Minibinder designs against the ClpS adapter protein

The target is the ATP-dependent Clp protease adapter protein ClpS from Cyanophyceae.

Target sequence: MPVETIQQSSTSTIRKPAPRYRVLLHNDDFNSMEYVVETLVKTVSSLTVPQAVSIMMEAHTNGTGLVIICAQEHAEFYSDTLKAHGLTSSIEPDE

Starting minibinder: SMTKEEQKQNEAELQYITFLTLSIIAAEDGDIARFNKVQDENAGAGLSISIETEAELKKAKAMLRKALMDYPEFMKEVAKNQ

A model of the two together, with the target as the first chain:
Amino acid sequence: MPVETIQQSSTSTIRKPAPRYRVLLHNDDFNSMEYVVETLVKTVSSLTVPQAVSIMMEAHTNGTGLVIICAQEHAEFYSDTLKAHGLTSSIEPDE
Amino acid sequence: SMTKEEQKQNEAELQYITFLTLSIIAAEDGDIARFNKVQDENAGAGLSISIETEAELKKAKAMLRKALMDYPEFMKEVAKNQ
């Protein structure tokens, strides 16, 4: 039998805050404005229509609009879903 | 900054855009209850639309496209007057 000389810590694991990621929408000329707004609202249920309009306009004007800031797993899901609907999207760390 | 009048117009434009977007989504989903709720919630603003056919859906989308095209022009006019 191995000797039980290794003391297992009973302290709770202190979780570091999960890194946050920006979900970005990039301008494109292939999708209509109404399709972009509709797709944003359907993909990211926390967005209101005015927020989706603002994001679409930001992407149009500046090349990139910020959709949402969230944990990496959710950001990947949102960006992948937007891309599956034909939009251009990426994520980056929120630093 | 926007005047009180400009803020009211901006809110009206966004309400119209929101009304069209949510009506189209509910119609595409076949969600009659949600569609009727959108109509009821916006009737006080004088907003109403029927989307029962594919032709009506195409028209609603065209109205939304026009509203979305016009909104950046409104915002350009607001900035120019400041």

No binder described here was ever made or tested; the structures and the effects on binding are all computed predictions.

1. The first design combined Leu64Phe + Met75Phe, both on helix 3 of the binder. It was a much poorer predicted binder than the start, which remained the best design so far. Leu64 had packed against the target's Glu34, while Met75 only grazed the target's Met57. With both phenylalanines in place, the model found no reliable placement for the binder. The larger aromatic rings may not fit where the slimmer side chains did, but the pair was tested together, so neither can be singled out.

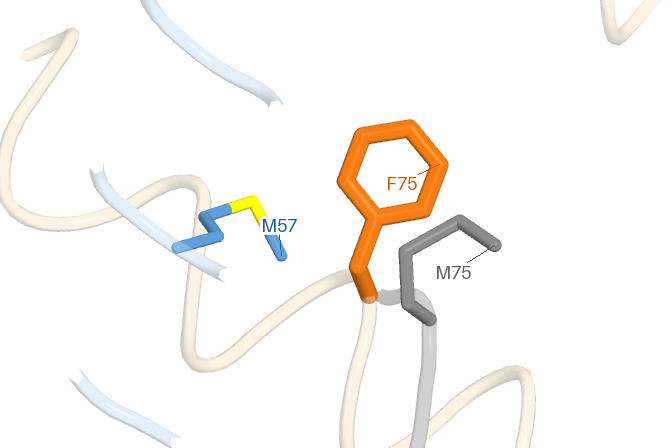
Met75Phe laid onto the earlier design's pose, with the old side chain in gray, the new one in orange and the target's Met57 in blue. These views use one predicted model apiece and draw its polar contacts as dashes; the text goes by what most predictions agree on, which may be fewer bonds.

2. The next design made a single replacement, Lys61Leu, on helix 3. The modelled interaction became far weaker, and the starting sequence was kept. Lys61 had made only marginal contact with the target's Glu34, and with leucine there the binder could no longer be placed with confidence. Losing a positive charge near an acidic residue may have hurt, though so slight a contact hardly accounts for so large a drop.

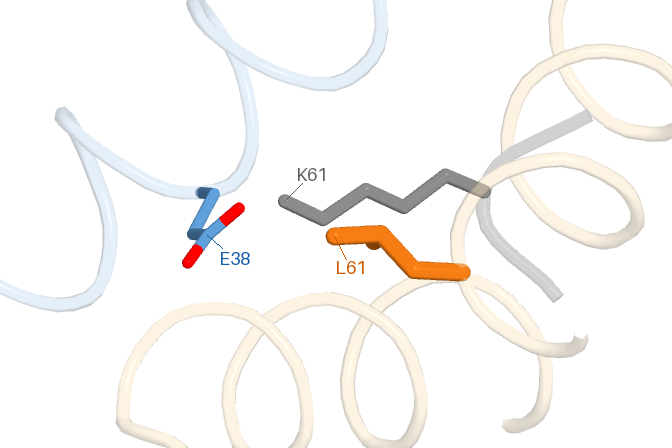
Lys61Leu laid onto the earlier design's pose, with the target's Glu38.

3. Lys4Pro came next, close to the beginning of helix 1. This design was a better predicted binder than the start, so Pro4 was carried forward. Neither the old lysine nor the new proline held any steady contact with the target, so the contacts do not explain the gain. One possibility is an effect on the binder itself, since proline is usually tolerated in the first turn of a helix.

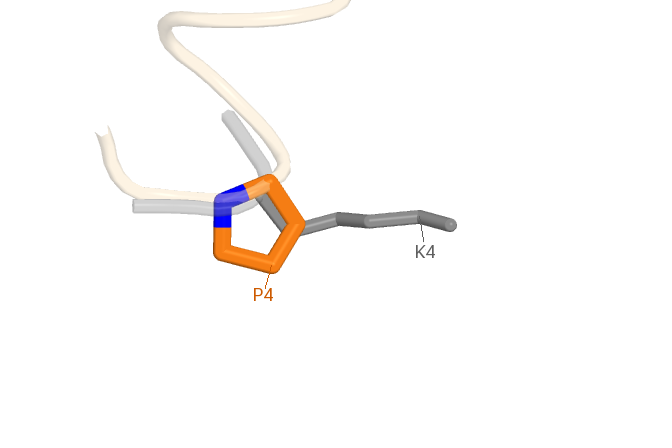
Lys4Pro, with no target residue close enough to be drawn.

4. Built on the Pro4 design, this one carried Ile25Trp on helix 1 + Leu68Met on helix 3. The modelled interface deteriorated severely, and both replacements were dropped. Ile25 had packed on the target's Glu38, Val41 and Lys42, and Leu68 on its Met33, Glu34, Val37 and Val53. No dependable pose survived the change. Tryptophan is much bulkier than isoleucine and may have been too large for its site, but the design does not separate its effect from that of Met68.

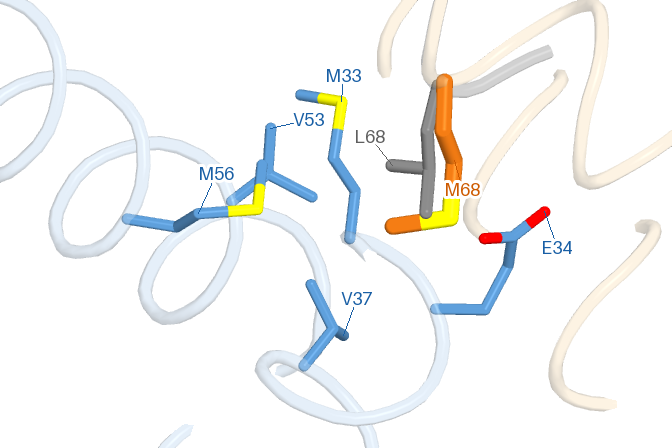
Leu68Met, with the target's Met33, Glu34, Val37, Val53 and Met56.

5. Two positions on helix 1 changed in the following design, Leu22Phe + Asp29Ser. Together they were predicted to be strongly deleterious, leaving the best design so far as it was. Leu22 had packed on the target's Val49, and Asp29 had lightly touched its Lys42. The variant gave no trustworthy placement. The extra bulk of phenylalanine and the loss of a negative charge beside Lys42 are both plausible causes, and the result does not choose between them.

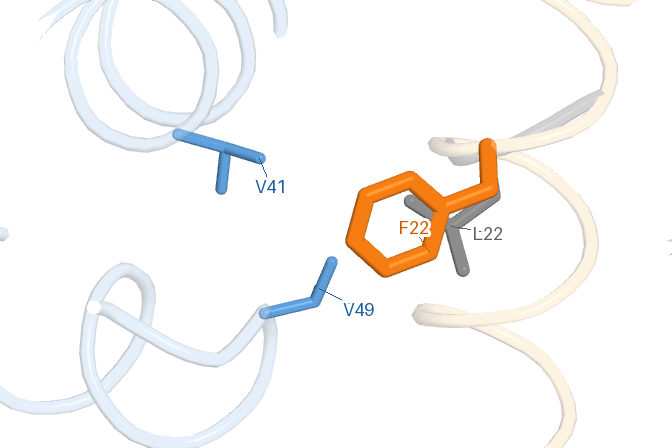
Leu22Phe laid onto the earlier design's pose, with the target's Val41 and Val49.

6. Glu28Lys, also on helix 1, was then tried alone. The result was a far poorer predicted binder, and Glu28 stayed. This is surprising on charge alone: Glu28 sat close to the target's Glu38, where two negative charges should repel, and lysine ought to have turned that into an attraction. Instead the model lost its grip on the pose, and the contacts offer no explanation.

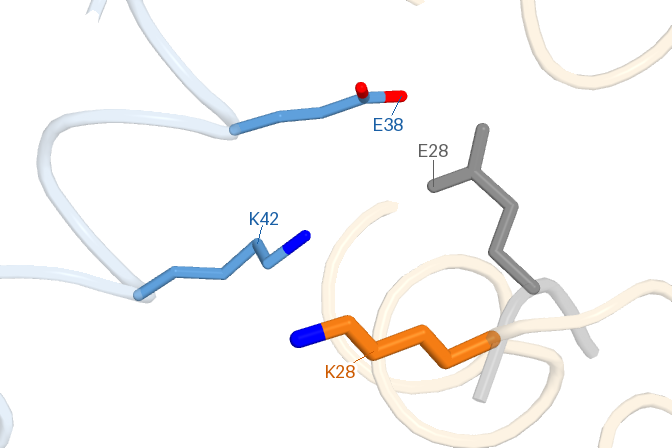
Glu28Lys laid onto the earlier design's pose, with the target's Glu38 and Lys42.

7. Leu22His + Glu28Asp revisited the same two regions of helix 1. Binding was predicted to weaken greatly, and neither replacement was kept. Histidine is more polar than leucine and so a less natural partner for the target's Val49. Aspartate, for its part, keeps the negative charge that already faced the target's Glu38. Again no pose could be trusted, and the two effects remain entangled.

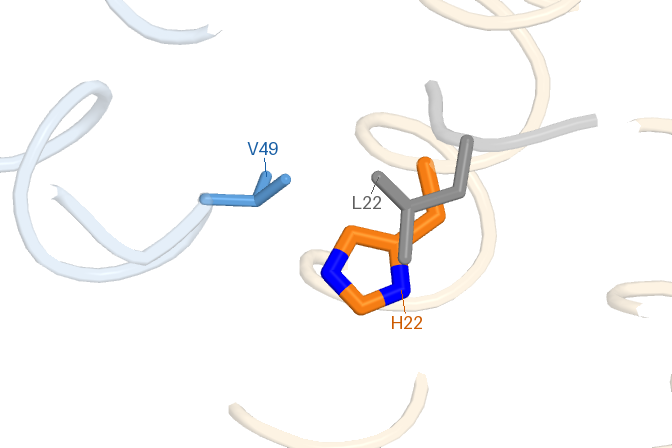
Leu22His laid onto the earlier design's pose, with the target's Val49.

8. On helix 3, Lys61Leu returned, this time with Arg65Asn. The modelled interaction was much weaker, so the best design so far still differed from the start only by Pro4. Arg65 had packed on the target's Glu34 and formed a salt bridge with it, which an uncharged asparagine cannot do. That loss is a reasonable suspect, but Lys61Leu had already failed alone, and the variant had no reliable pose to inspect.

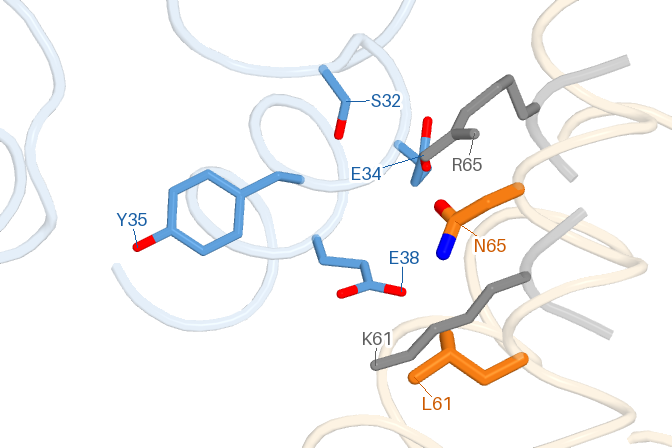
Arg65Asn + Lys61Leu laid onto the earlier design's pose, with the target's Ser32, Glu34, Tyr35 and Glu38.

9. Glu28Lys + Lys61Leu + Pro72Met came as a trio, spanning helices 1 and 3. This design was a better predicted binder, and all three replacements were carried forward. Lys28 now packed on the target's Glu34 and formed a salt bridge with its Glu38, replacing a clash of like charges. Pro72 had touched only Met33; Met72 reached Met33, Met56, Met57 and His60, and its backbone hydrogen-bonded to His60. Leu61 had no steady contact. The binder also shifted: Leu14 moved from Pro50 to Val53 and Ser54, Ile17 gained Val53, and Thr18 and Thr21 left Val49. Since Glu28Lys and Lys61Leu had each failed alone, the gain seems to depend on the combination, or on Met72, which was not tested separately.

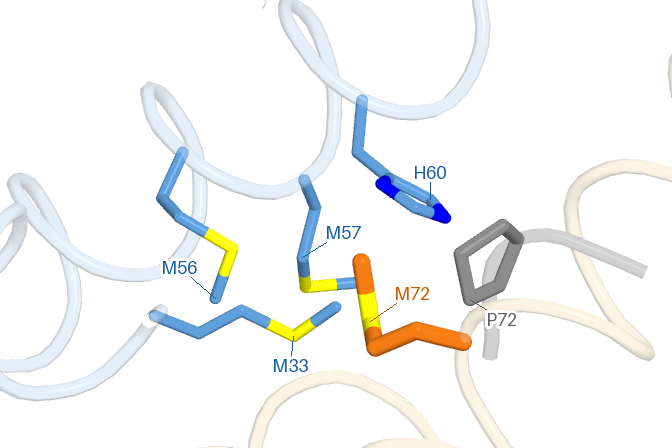
Pro72Met, with the earlier binder laid onto the new pose and the target's Met33, Met56, Met57 and His60.

10. Lys28His tested the new lysine by itself. It was predicted to be highly deleterious, and Lys28 was retained. Histidine kept no steady contact with the target, so both the packing on Glu34 and the salt bridge with Glu38 disappeared. Histidine is shorter than lysine and mostly uncharged at neutral pH, which probably makes it a weak partner for these acids.

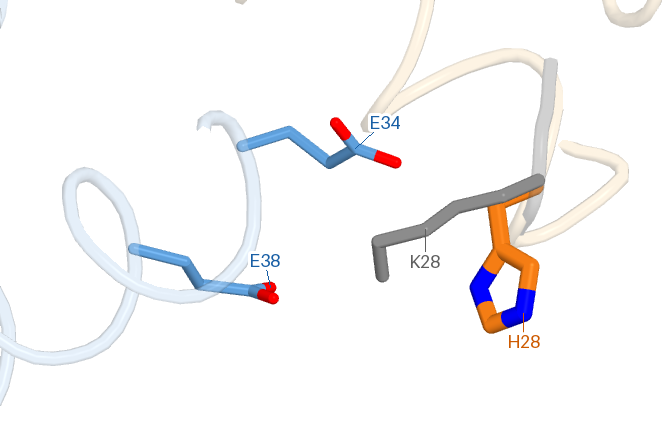
Lys28His, with the target's Glu34 and Glu38.

11. Ile25Lys, one helical turn before Lys28, was another single replacement. The predicted binder was far poorer, and Ile25 stayed in place. Isoleucine had packed on the target's Glu38, and no confident arrangement remained once it was lysine. An opposite charge might have seemed welcome beside Glu38, so the greasy character of isoleucine probably matters more here.

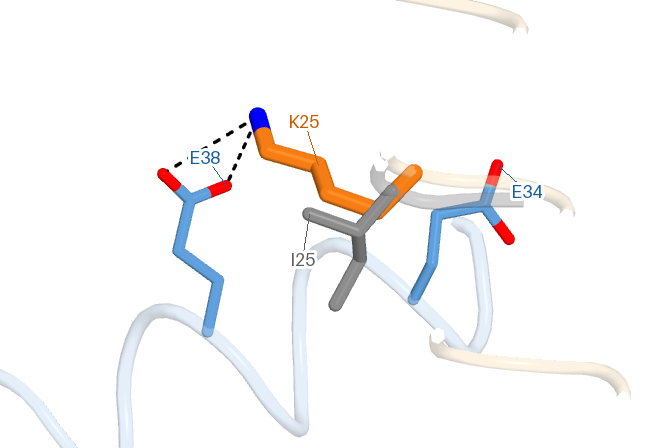
Ile25Lys, with the target's Glu34 and Glu38.

12. Glu13Gln on helix 1 + Met75Lys on helix 3 followed. The modelled interface improved, and both replacements joined the best design so far. Position 13 had no steady target contact before or after. Lys75 still packed on the target's Met57, as Met75 had, plausibly through its long carbon chain. The binder moved back towards its earlier position: Leu14 returned to Pro50, and Thr18 and Thr21 to Val49, while the contacts with Val53 and Ser54 made by Leu14 and Ile17 were lost. Which replacement helped is unresolved.

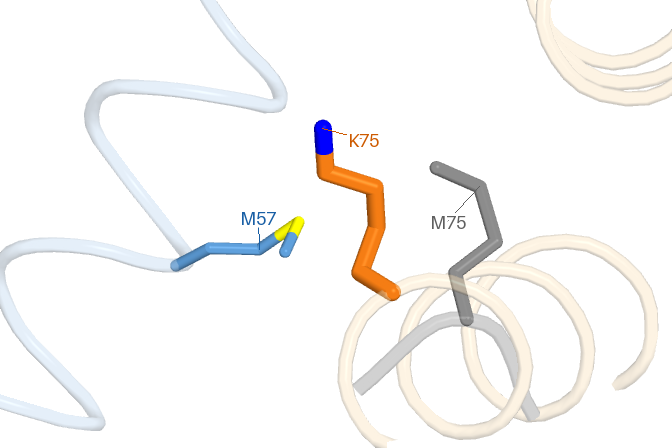
Met75Lys, with the earlier binder laid onto the new pose and the target's Met57.

13. Next came Lys28Glu + Ala62Glu + Lys75Met. Binding was predicted to weaken severely, and none of the three was kept. Glu28 lost the salt bridge with the target's Glu38 and put a negative charge near its Glu34, a likely source of repulsion. Position 62 had no steady contact either way, and Met75 still packed on Met57. The binder slid again, with Leu14 and Ile17 on Val53 and the threonines off Val49. The charge reversal is the obvious suspect, but the three were not separated.

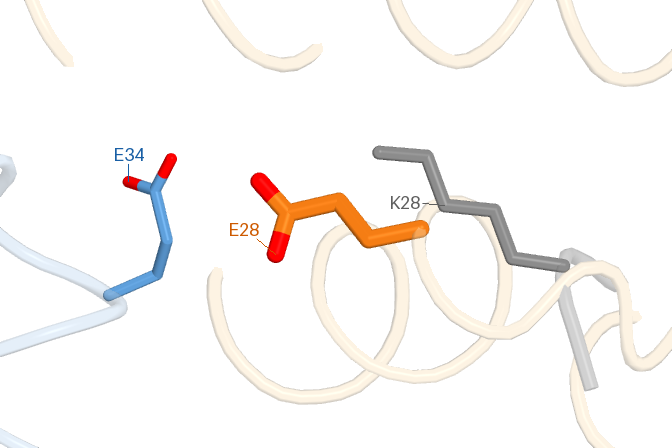
Lys28Glu, with the earlier binder laid onto the new pose and the target's Glu34.

14. Leu14Pro on helix 1 was combined with Leu68Phe + Met72Asp on helix 3. The outcome was a much poorer predicted binder, and the best design so far was unchanged. Leu14 had packed on the target's Pro50, Leu68 on Met33, Glu34, Val37 and Val53, and Met72 on Met33, Met57 and His60. No believable pose remained. Proline within a helix and a charged aspartate among methionines are both unpromising, but their shares cannot be told apart.

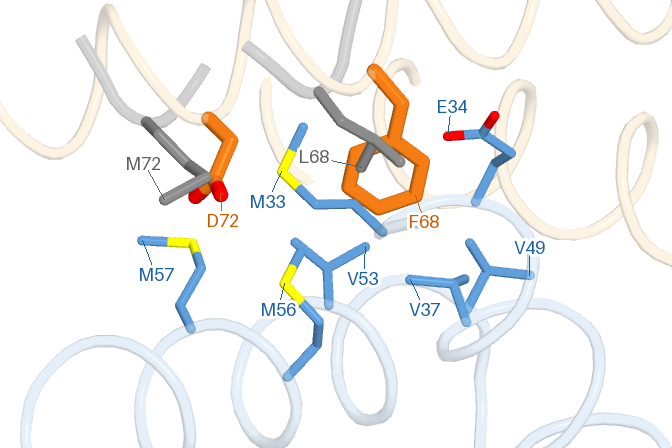
Leu68Phe + Met72Asp laid onto the earlier design's pose, with the target's Met33, Glu34, Val37, Val49, Val53, Met56 and Met57.

15. Another trio was Lys28Arg + Leu61Thr + Lys75Met. It was predicted to be about neutral, so the existing sequence was kept. Arg28 preserved the salt bridge with the target's Glu38, Thr61 packed on Glu34 where Leu61 had made only slight contact, and Met75 held on to Met57. Keeping the positive charge at position 28 may be why so little changed.

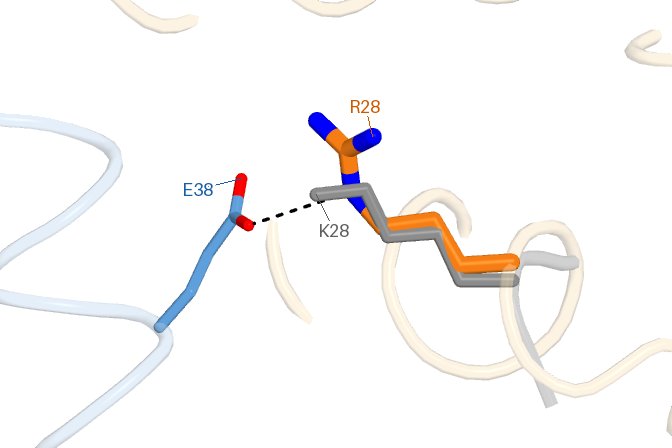
Lys28Arg, with the target's Glu38.

16. Leu64Ser + Leu68Tyr altered two neighbouring leucines on helix 3. The modelled interaction weakened drastically, and both leucines stayed. Leu64 had packed on the target's Glu34, and Leu68 on Met33, Glu34, Val37 and Val53. The variant could not be placed reliably. Serine is small and polar, and tyrosine adds both bulk and a hydroxyl group, so either could have spoiled the greasy packing.

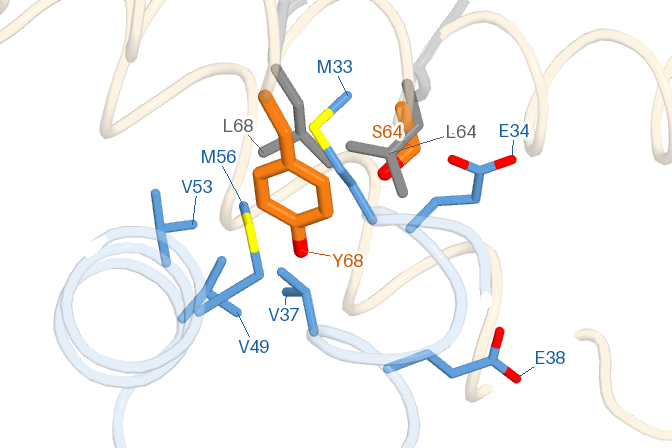
Leu68Tyr + Leu64Ser laid onto the earlier design's pose, with the target's Met33, Glu34, Val37, Glu38, Val49, Val53 and Met56.

17. Leu61Lys + Met63Lys + Asp70Glu, all on helix 3, were introduced together. This was a poorer predicted binder, by a clear but not drastic margin, and none was adopted. Lys61 only brushed the target's Glu34, and positions 63 and 70 had no steady contact before or after. The notable loss was elsewhere: Lys28 no longer formed its salt bridge with Glu38. Added positive charge nearby may have disturbed that pairing, though this is uncertain.

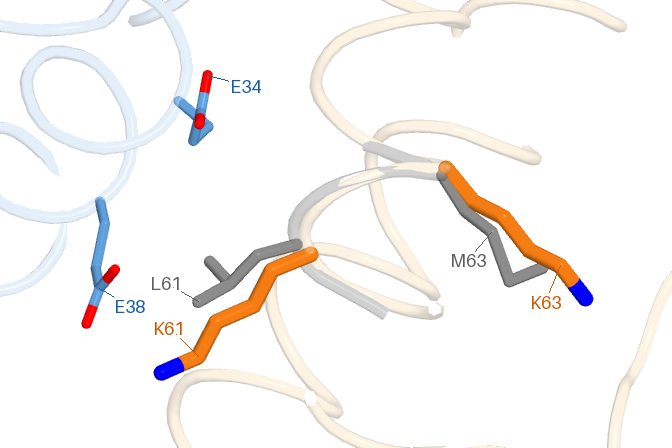
Leu61Lys + Met63Lys, with the target's Glu34 and Glu38.

The overall best was therefore the design from the twelfth paragraph, carrying Lys4Pro, Glu13Gln, Glu28Lys, Lys61Leu, Pro72Met and Met75Lys. It is a far better predicted binder than the start.

Final sequence: SMTPEEQKQNEAQLQYITFLTLSIIAAKDGDIARFNKVQDENAGAGLSISIETEAELKKALAMLRKALMDYMEFKKEVAKNQ

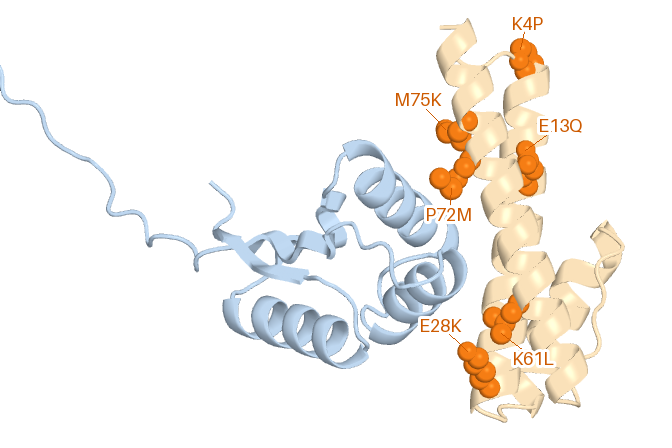
The whole final complex, with the target in pale blue, the binder in pale orange and the side chains that differ from the start as orange spheres.

What the predictions favor for this target is a two-helix surface that is greasy where it meets the target's hydrophobic patches and positively charged where it meets its acids. On helix 1, Leu14 packs on Pro50, while Thr18, Thr21 and Leu22 pack on Val49. On helix 3, Leu68, Met69, Tyr71 and Met72 cover the area around Met33, Val37, Val53, Met57 and His60. Every replacement tried at Leu14, Leu22, Leu64 or Leu68 came with a large predicted loss, but always in company, so keeping these leucines is a sensible default rather than a proven rule. Ile25 has firmer support, because lysine failed there alone.

Near Glu34 and Glu38, a long, positively charged side chain looks best. Arg65 pairs with Glu34 and Lys28 with Glu38. Histidine at 28 failed alone, whereas arginine was tolerated in a neutral combination. Context still matters, since Lys28 failed in the original sequence. Position 61 depends on its surroundings too, and position 75 accepted either lysine or methionine against Met57. The changes to avoid are negative charge facing the two glutamates, and polar, charged or oversized side chains in the greasy contacts, with the caution that most of these were tested only in combination.